Side-chain swaps in a nanobody against a GUN4 domain-containing protein

The target is a GUN4 domain-containing protein from Leptolyngbyales: MSQQLPDEHYQTLSNYLESNQWKEADQATTLLMQQSSTDLLILDELWTRFSAGRFGFSIQSQIWQEVGCAIAAPPHYNYSSSWESGDSDFEQEKIDKFAQRVGWINNRSQWVGYEDLNFSLNAPYGHLPIGHGRSMGSLIRRFSYIVAAKNV

The starting nanobody, numbered sequentially along its chain, is: QVQLQESGGGLVMTGGSLRLSCAVSGRTDSTDAVAWFRQAPGKEREFVSGMELSVDDTYSADSVKDRFTISRDKTKNTVYLQMNSLKPEDTAVYYCAAIVNRWFFDVSRRSDYDYWGQGTQVTVSS

Co-folded model of the target and the binder:
């Protein structure tokens, strides 16, 4: 008999996470993030739950704040804006520290290619998910949303 | 490998409008960002406007954000810069540039761009 699951988007991700298929889970997360119906908080709950607190946007946002990266206050979440201020180099240093903490930059100060990421629970805290959108602006929007929604 | 071809430059009067096009060819499915930079004589190449393609987010320098609009046509692999209310200080060679297969990047950072077009001259006369 067919299942009564109303939202198969999350079921596929849940299955990958439950079976420790971390790369496939990240790819499913990337696809889900392109859907307007997707709730980033549900994605975070799934990632943190199945990784026992190792992974997830909330883990990443905690590290983001610890290294001092920018958090945008509402209403800046959802519109295009200019990031060409003179603060770009200063923010880059903090983003590099974030990336080092989560393992996106290796010990030779090089950004790790996607295929060379550590898709296992041996990875640093916050290593996954990578998700959709890889610019400084995308990360600021993502983590600002998570911080605001979780009052952290 | 990505190739970029600008077009649409020319001479225009102050207050006028011009639309630049950047045709992107090659490995277009790996392109992370496309942006316009400009270089006036004796000055460094500066960011004008850019787009993070995967999320369709746009970014513009403060000096142009109310006058220039970046957009794209996915079916033609072309990025456009609509320039309105042009001023003499907008006179420059305009370059299209792309970031390809980059893990992390800043759309406004010149050094993150690996591929560049040949440039198209825009001249705004009084």
């Amino acid at each position: 008999m067919s299942q009564q699951l109303p939202d198969e988007h999350y079921q596929t991700l849940s299955n990958y996470l439950e079976s420790n298929q971390w790369k496939e889970a990240d790819q499913a997360t990337t696809l889900l993030m392109q859907q307007s119906s997707t709730d980033l908080l549900i994605l975070d709950e799934l990632w943190t739950r199945f990784s026992a607190g190792r992974f997830g946007f909330s883990i990443q946002s905690q590290i983001w704040q610890e290294v001092g990266c920018a958090i945008a206050a509402p209403p800046h979440y959802n519109y295009s804006s200019s990031w060409e201020s003179g603060d770009s180099d200063f923010e880059q240093e903090k983003i590099d520290k974030f990336a080092q903490r989560v393992g996106w930059i290796n010990n030779r100060s090089q950004w790790v290619g996607y295929e060379d990421l550590n898709f296992s629970l041996n990875a640093p805290y916050g290593h996954l998910p990578i998700g959709h959108g890889r610019s400084m602006g995308s990360l600021i929007r993502r983590f600002s949303y998570i911080v605001a929604a979780k009052n952290v | 490998q990505v190739q970029l071809q600008e077009s649409g430059g020319g001479l225009v009067m102050t207050g006028g409008s011009l639309r630049l096009s950047c045709a992107v060819s090659g490995r277009t499915d790996s392109t992370d960002a496309v942006a316009w930079f400009r270089q006036a004589p004796g000055k460094e190449r500066e960011f004008v406007s850019g787009m993070e393609l995967s999320v369709d987010d746009t970014y513009s320098a403060d000096s142009v954000k109310d006058r220039f609009t970046i957009s794209r046509d996915k079916t033609k692999n072309t990025v456009y810069l609509q320039m309105n209310s042009l001023k003499p200080e907008d006179t420059a060679v305009y370059y299209c540039a792309a970031i390809v297969n980059r893990w992390f990047f800043d759309v406004s950072r010149r050094s993150d761009y690996d591929y560049w077009g040949q440039g198209t001259q825009v001249t705004v006369s009084s």

Every structure and outcome here is a computed prediction, and none has been confirmed by experiment.

1. Consider F104L, in the binder's CDR3 loop. The phenylalanine rests against target I95, W111, R134, S135, M136 and L139. Relative to the parent sequence, meaning the best design so far, predicted affinity is essentially neither raised nor lowered. In a shifted pose, leucine gives up target R134 and S135 but keeps the hydrophobic partners, which may be the ones that count. We keep the phenylalanine.

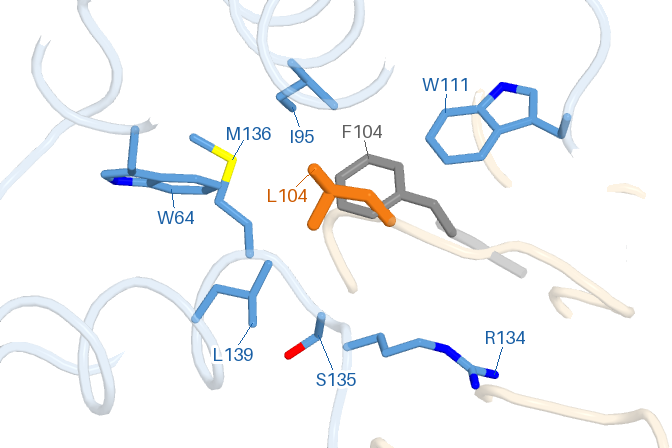
F104L beside target I95, W111, M136 and L139, with the old side chain gray, the new one orange and target residues blue. Throughout, dashed lines are the polar contacts of just the one model drawn; the text counts only contacts that most of the models share.

2. The next mutant carries T58H, in CDR2, where threonine only grazes target S80 and S81. Introduced into this binder, the swap is predicted to be about neutral for binding. Histidine brushes the same serines just as lightly, so neither side chain seems to contribute much. Threonine stays.

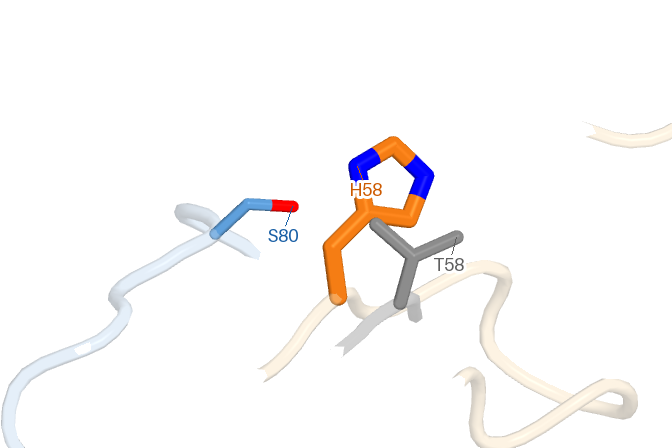
T58H next to target S80.

3. Now we take two CDR3 swaps together, W103I/V107L. The tryptophan lies against target W104, W111, I130 and R134, while the valine just reaches target S135. As a result of the pair, predicted affinity is gained. Isoleucine sits against target W104, Y114 and L117, and the leucine has no lasting partner. The salt bridge from binder D32 to target R134 is lost, but binder F104 picks up target W104. A compact, branched side chain may suit this hydrophobic patch better, though we cannot credit either swap alone. Both enter the parent sequence.

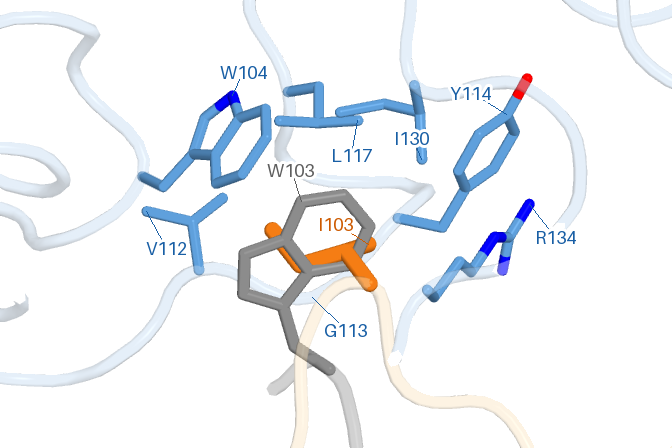
W103I among target W104, Y114, L117, I130 and R134.

4. R102K changes a CDR3 arginine whose backbone hydrogen-bonds to target R134. The modeled complex suggests that this swap loosens binding. Lysine keeps both that bond and the positive charge, so the local contacts do not explain the loss. Farther away, contacts rearrange, with binder S108 leaving target W83. We keep the arginine.

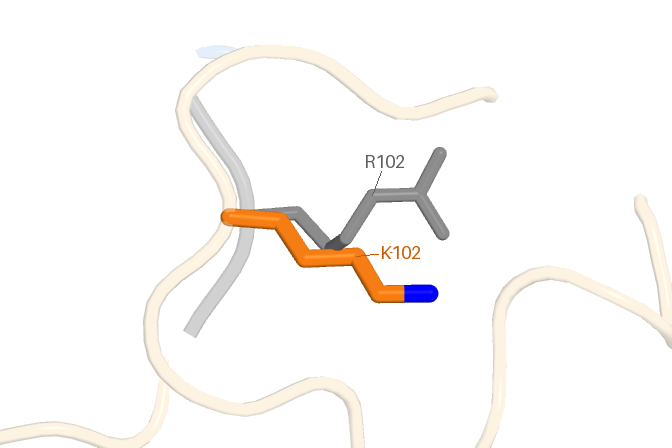
R102K, with no target residue near enough to be drawn.

5. Consider S54D, in CDR2. The serine leans on target H132 and hydrogen-bonds to it through the binder's backbone. Relative to the parent sequence, predicted affinity is raised. The pose shifts, yet aspartate makes the same contacts. Its negative charge might suit a neighborhood that includes target H132 and R134, or it might steady the loop, but the contacts cannot tell us. S54D is carried forward.

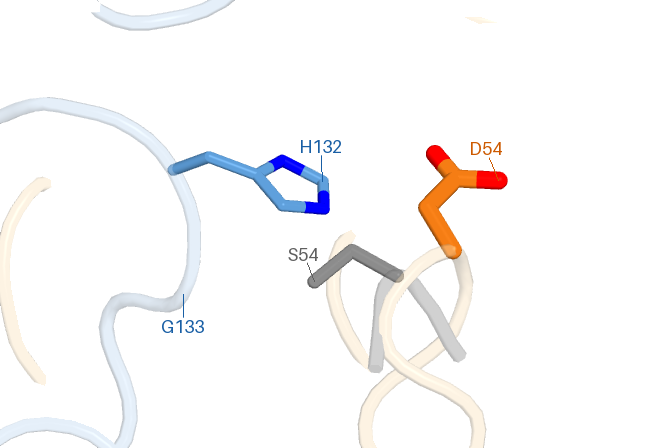
S54D beside target H132 and G133.

6. F104N replaces the ring that now touches target I95, W104, W111, M136 and L139. In this binder, the swap is a large setback for predicted binding. The mutant cannot be placed reliably on the target, so we have no new contacts to read. Since leucine is tolerated here in the starting design, the likely problem is putting a small polar amide into greasy surroundings. The swap is dropped.

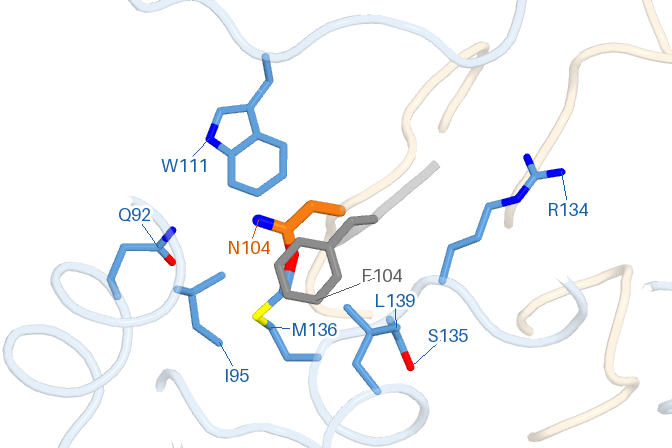
F104N among target I95, W111, M136 and L139.

7. V55L/I103L alters two loops at once. The CDR2 valine contacts target H132, and the CDR3 isoleucine contacts target W104, Y114, L117 and I130. With these swaps, a great deal of predicted affinity is lost. Both leucines actually add partners: binder L55 reaches target Q34, and binder L103 makes backbone hydrogen bonds to target V112 and R134. But the pose moves, and binder E52 loses its hydrogen bonds to the backbone of target R134 and S135. That loss plausibly outweighs the additions, whichever swap causes it. Neither is kept.

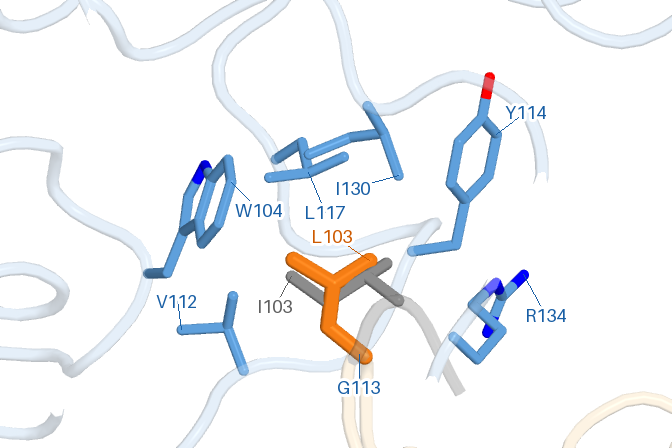
I103L among target W104, V112, Y114, L117, I130 and R134.

8. With R102L we return to the arginine whose backbone bonds to target R134. The modeled complex suggests much looser binding than for the parent sequence. Leucine only skims target R134, the backbone bond is gone, and the pose shifts. Binder D32 regains its salt bridge to target R134, evidently without making up the difference. Taken with the lysine result, this hints that arginine helps hold CDR3 in shape through more than charge alone. Arginine stays.

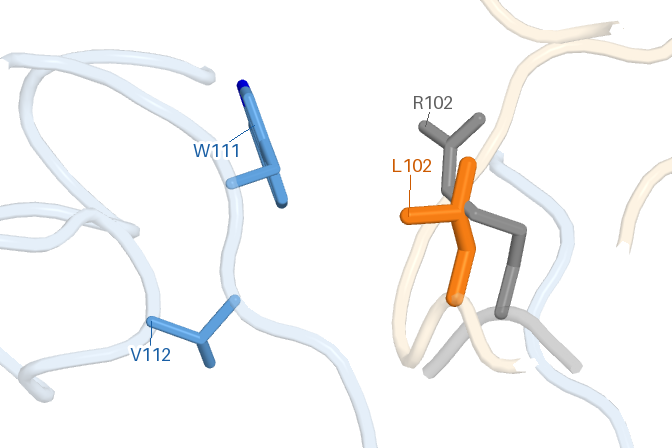
R102L near target W111 and V112.

9. Consider I103D/F104V. The isoleucine lies against target W104, Y114, L117 and I130, and the phenylalanine against target I95, W104, W111, M136 and L139. Predicted affinity is sharply lowered, and no trustworthy arrangement of the complex emerges. Burying a carboxylate among hydrophobic groups is costly, and valine fills much less space than phenylalanine, so either swap or both could be responsible. The parent sequence stands.

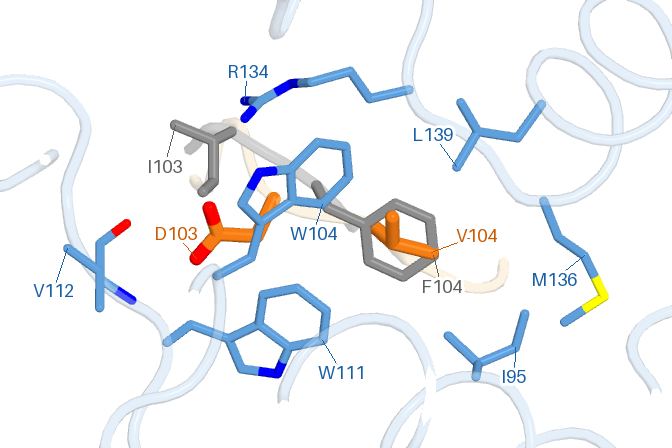
I103D/F104V with target I95, W104, W111, M136 and L139.

10. Farther along CDR3, R109A replaces an arginine that lies against target Q92 and hydrogen-bonds to it. Introduced into this binder, the swap is a setback for predicted binding. Alanine makes no persistent contact with the target. Losing the hydrogen bond may contribute, though the position could also simply prefer a polar side chain. We keep the arginine.

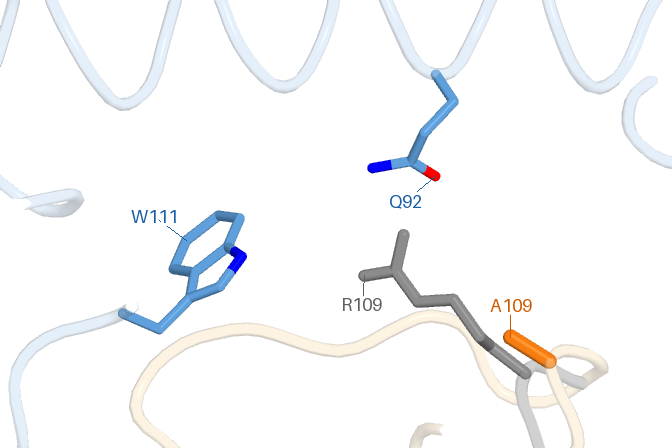
R109A near target Q92 and W111.

11. R102E/I103W changes the arginine that bonds through its backbone to target R134, along with the isoleucine against target W104, Y114, L117 and I130. As a result, much of the predicted affinity is lost, and the binder's placement becomes too uncertain to interpret. The starting design accommodates tryptophan at 103, and the other replacements of binder R102 both fare poorly, so suspicion falls on the charge reversal. This mutant does not isolate it, however, and both swaps are discarded.

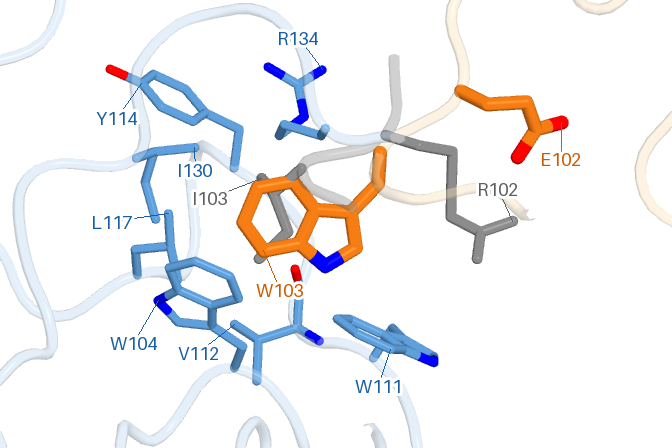
R102E/I103W with target W104, W111, Y114, L117, I130 and R134.

12. Back in CDR2, Y59P replaces a tyrosine that by now has no consistent contact with the target. The modeled complex suggests that the swap tightens binding. Proline itself only brushes target Y79, but the pose shifts, bringing the binder's framework residue F47 against that same tyrosine and binder D57 against target R141. The benefit is probably indirect, perhaps because proline restricts the backbone and changes how the binder sits. Y59P joins the parent sequence.

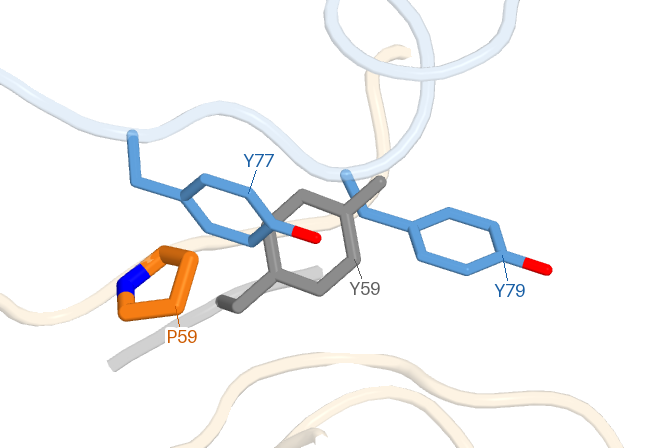
Y59P beside target Y77 and Y79.

13. Consider D54L, at the aspartate whose backbone hydrogen-bonds to target H132. Relative to the parent sequence, computed affinity is lowered. Leucine touches that histidine but no longer makes the bond. Serine and aspartate both support it, so a small polar residue may favor the backbone shape it needs. Aspartate stays.

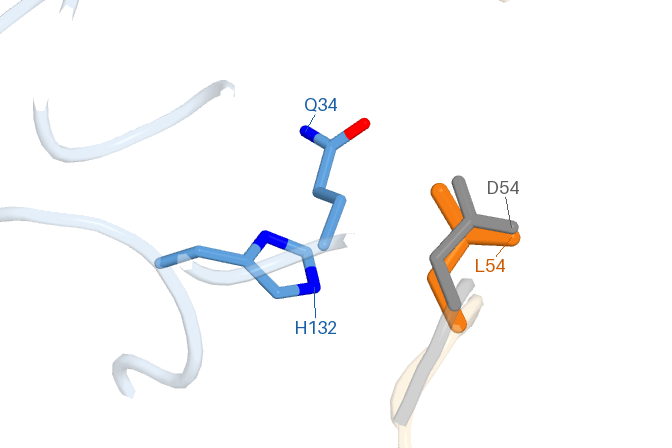
D54L beside target Q34 and H132.

14. R110P changes a CDR3 arginine with no regular partner on the target. In this binder, it is a roughly neutral change for predicted binding. Proline does settle against target W83, a reminder that an extra contact need not bring a net benefit. The swap is not carried forward.

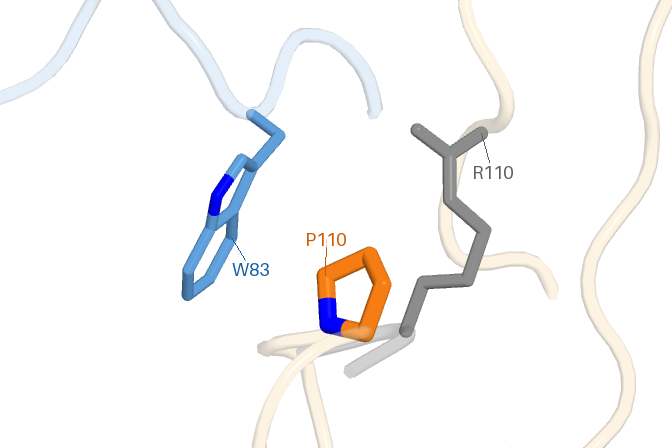
R110P next to target W83.

15. P59T replaces the proline that lightly touches target Y79. As a result of this swap, predicted affinity is lost. Threonine, like the tyrosine that proline displaced, holds no stable contact with the target. Both trail proline, which fits the idea that its constrained backbone matters more than simply having a smaller side chain. We keep the proline.

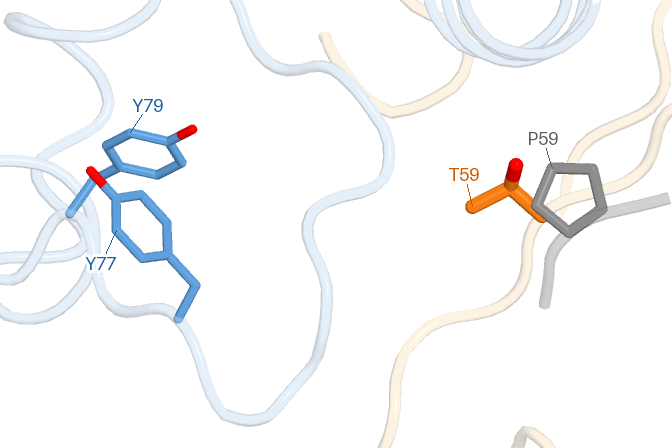
P59T beside target Y77 and Y79.

16. In I103L/R109N, the outgoing isoleucine contacts target W104, V112, Y114, L117 and I130, and the outgoing arginine hydrogen-bonds to target Q92. The modeled complex suggests that the pair leaves binding about unchanged. Leucine keeps the same partners, while asparagine loses touch with the target. So the bond to target Q92 appears dispensable here, unless leucine is compensating, and the contacts do not explain why alanine fares worse. The result also points toward V55L as the trouble in mutant 7, although the parent sequence differs. Neither swap is kept.

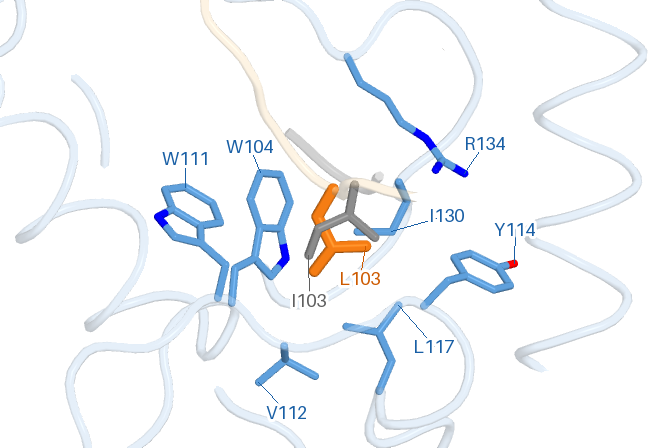
I103L among target W104, V112, Y114, L117 and I130.

17. Consider D32N/D106F. Binder D32, in CDR1, has only a glancing contact with target R134, and binder D106, in CDR3, rests against target M136. Relative to the parent sequence, predicted affinity is raised. Asparagine stays just as marginal, whereas phenylalanine spreads across target E84, S85, G86, I95 and M136. Meanwhile, binder F47 and V55 lose their respective contacts with target Y79 and H132. The ring plausibly extends the hydrophobic interface while removing a negative charge near target E84, but neither swap is tested alone. Both are carried forward.

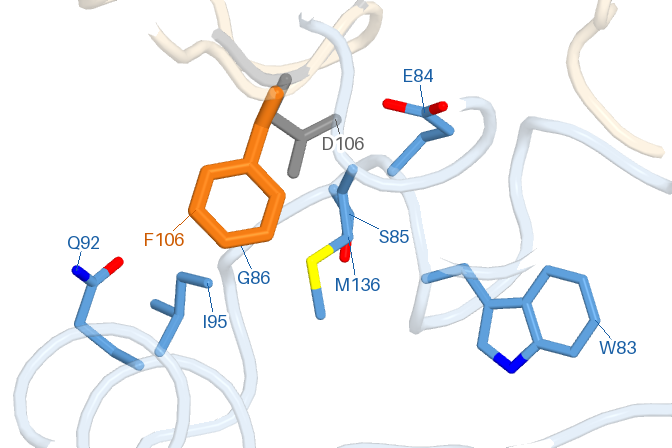
D106F among target E84, S85, G86, I95 and M136.

That brings us to the best design overall, D32N/S54D/Y59P/W103I/D106F/V107L. It is predicted to bind far better than the starting nanobody, and its interface is modeled with confidence. Its sequence is: QVQLQESGGGLVMTGGSLRLSCAVSGRTDSTNAVAWFRQAPGKEREFVSGMELDVDDTPSADSVKDRFTISRDKTKNTVYLQMNSLKPEDTAVYYCAAIVNRIFFFLSRRSDYDYWGQGTQVTVSS

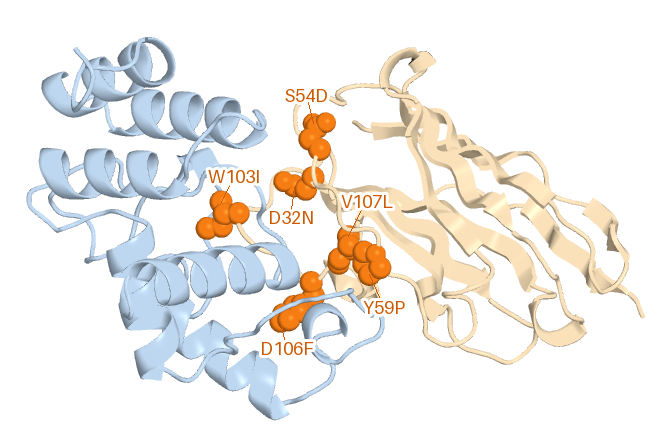
The whole final complex, with the target pale blue, the binder pale orange and the side chains that differ from the start as orange spheres.

So what does this target want from a binder? The predictions favor a run of hydrophobic side chains in CDR3. At binder position 103, that means isoleucine, or possibly leucine, against target W104, Y114, L117 and I130. At 104 it means phenylalanine or leucine against target I95, W111, M136 and L139. Binder F105, never varied, pairs its backbone with target R134 and M136, and an aromatic ring at 106 appears to widen the patch. Binder L107 and S108 then hydrogen-bond to target E84. On the flanks, the predictions prefer arginine at binder position 102, even over lysine, and arginine over alanine at 109.

In CDR2, the predictions favor polar contacts and a suitable backbone shape, with aspartate at 54, beside target H132, and proline at 59, beside target Y79. Binder E52 hydrogen-bonds to target R134, S135 and S138, and binder D57 forms a salt bridge with target R141. Both look worth preserving, though no swap tests them.

The changes to avoid, on these predictions, are small or polar side chains in the hydrophobic pair at binder positions 103 and 104, replacement of binder R102, leucine at 54, and added contacts that come at the price of binder E52's hydrogen bonds to the target backbone.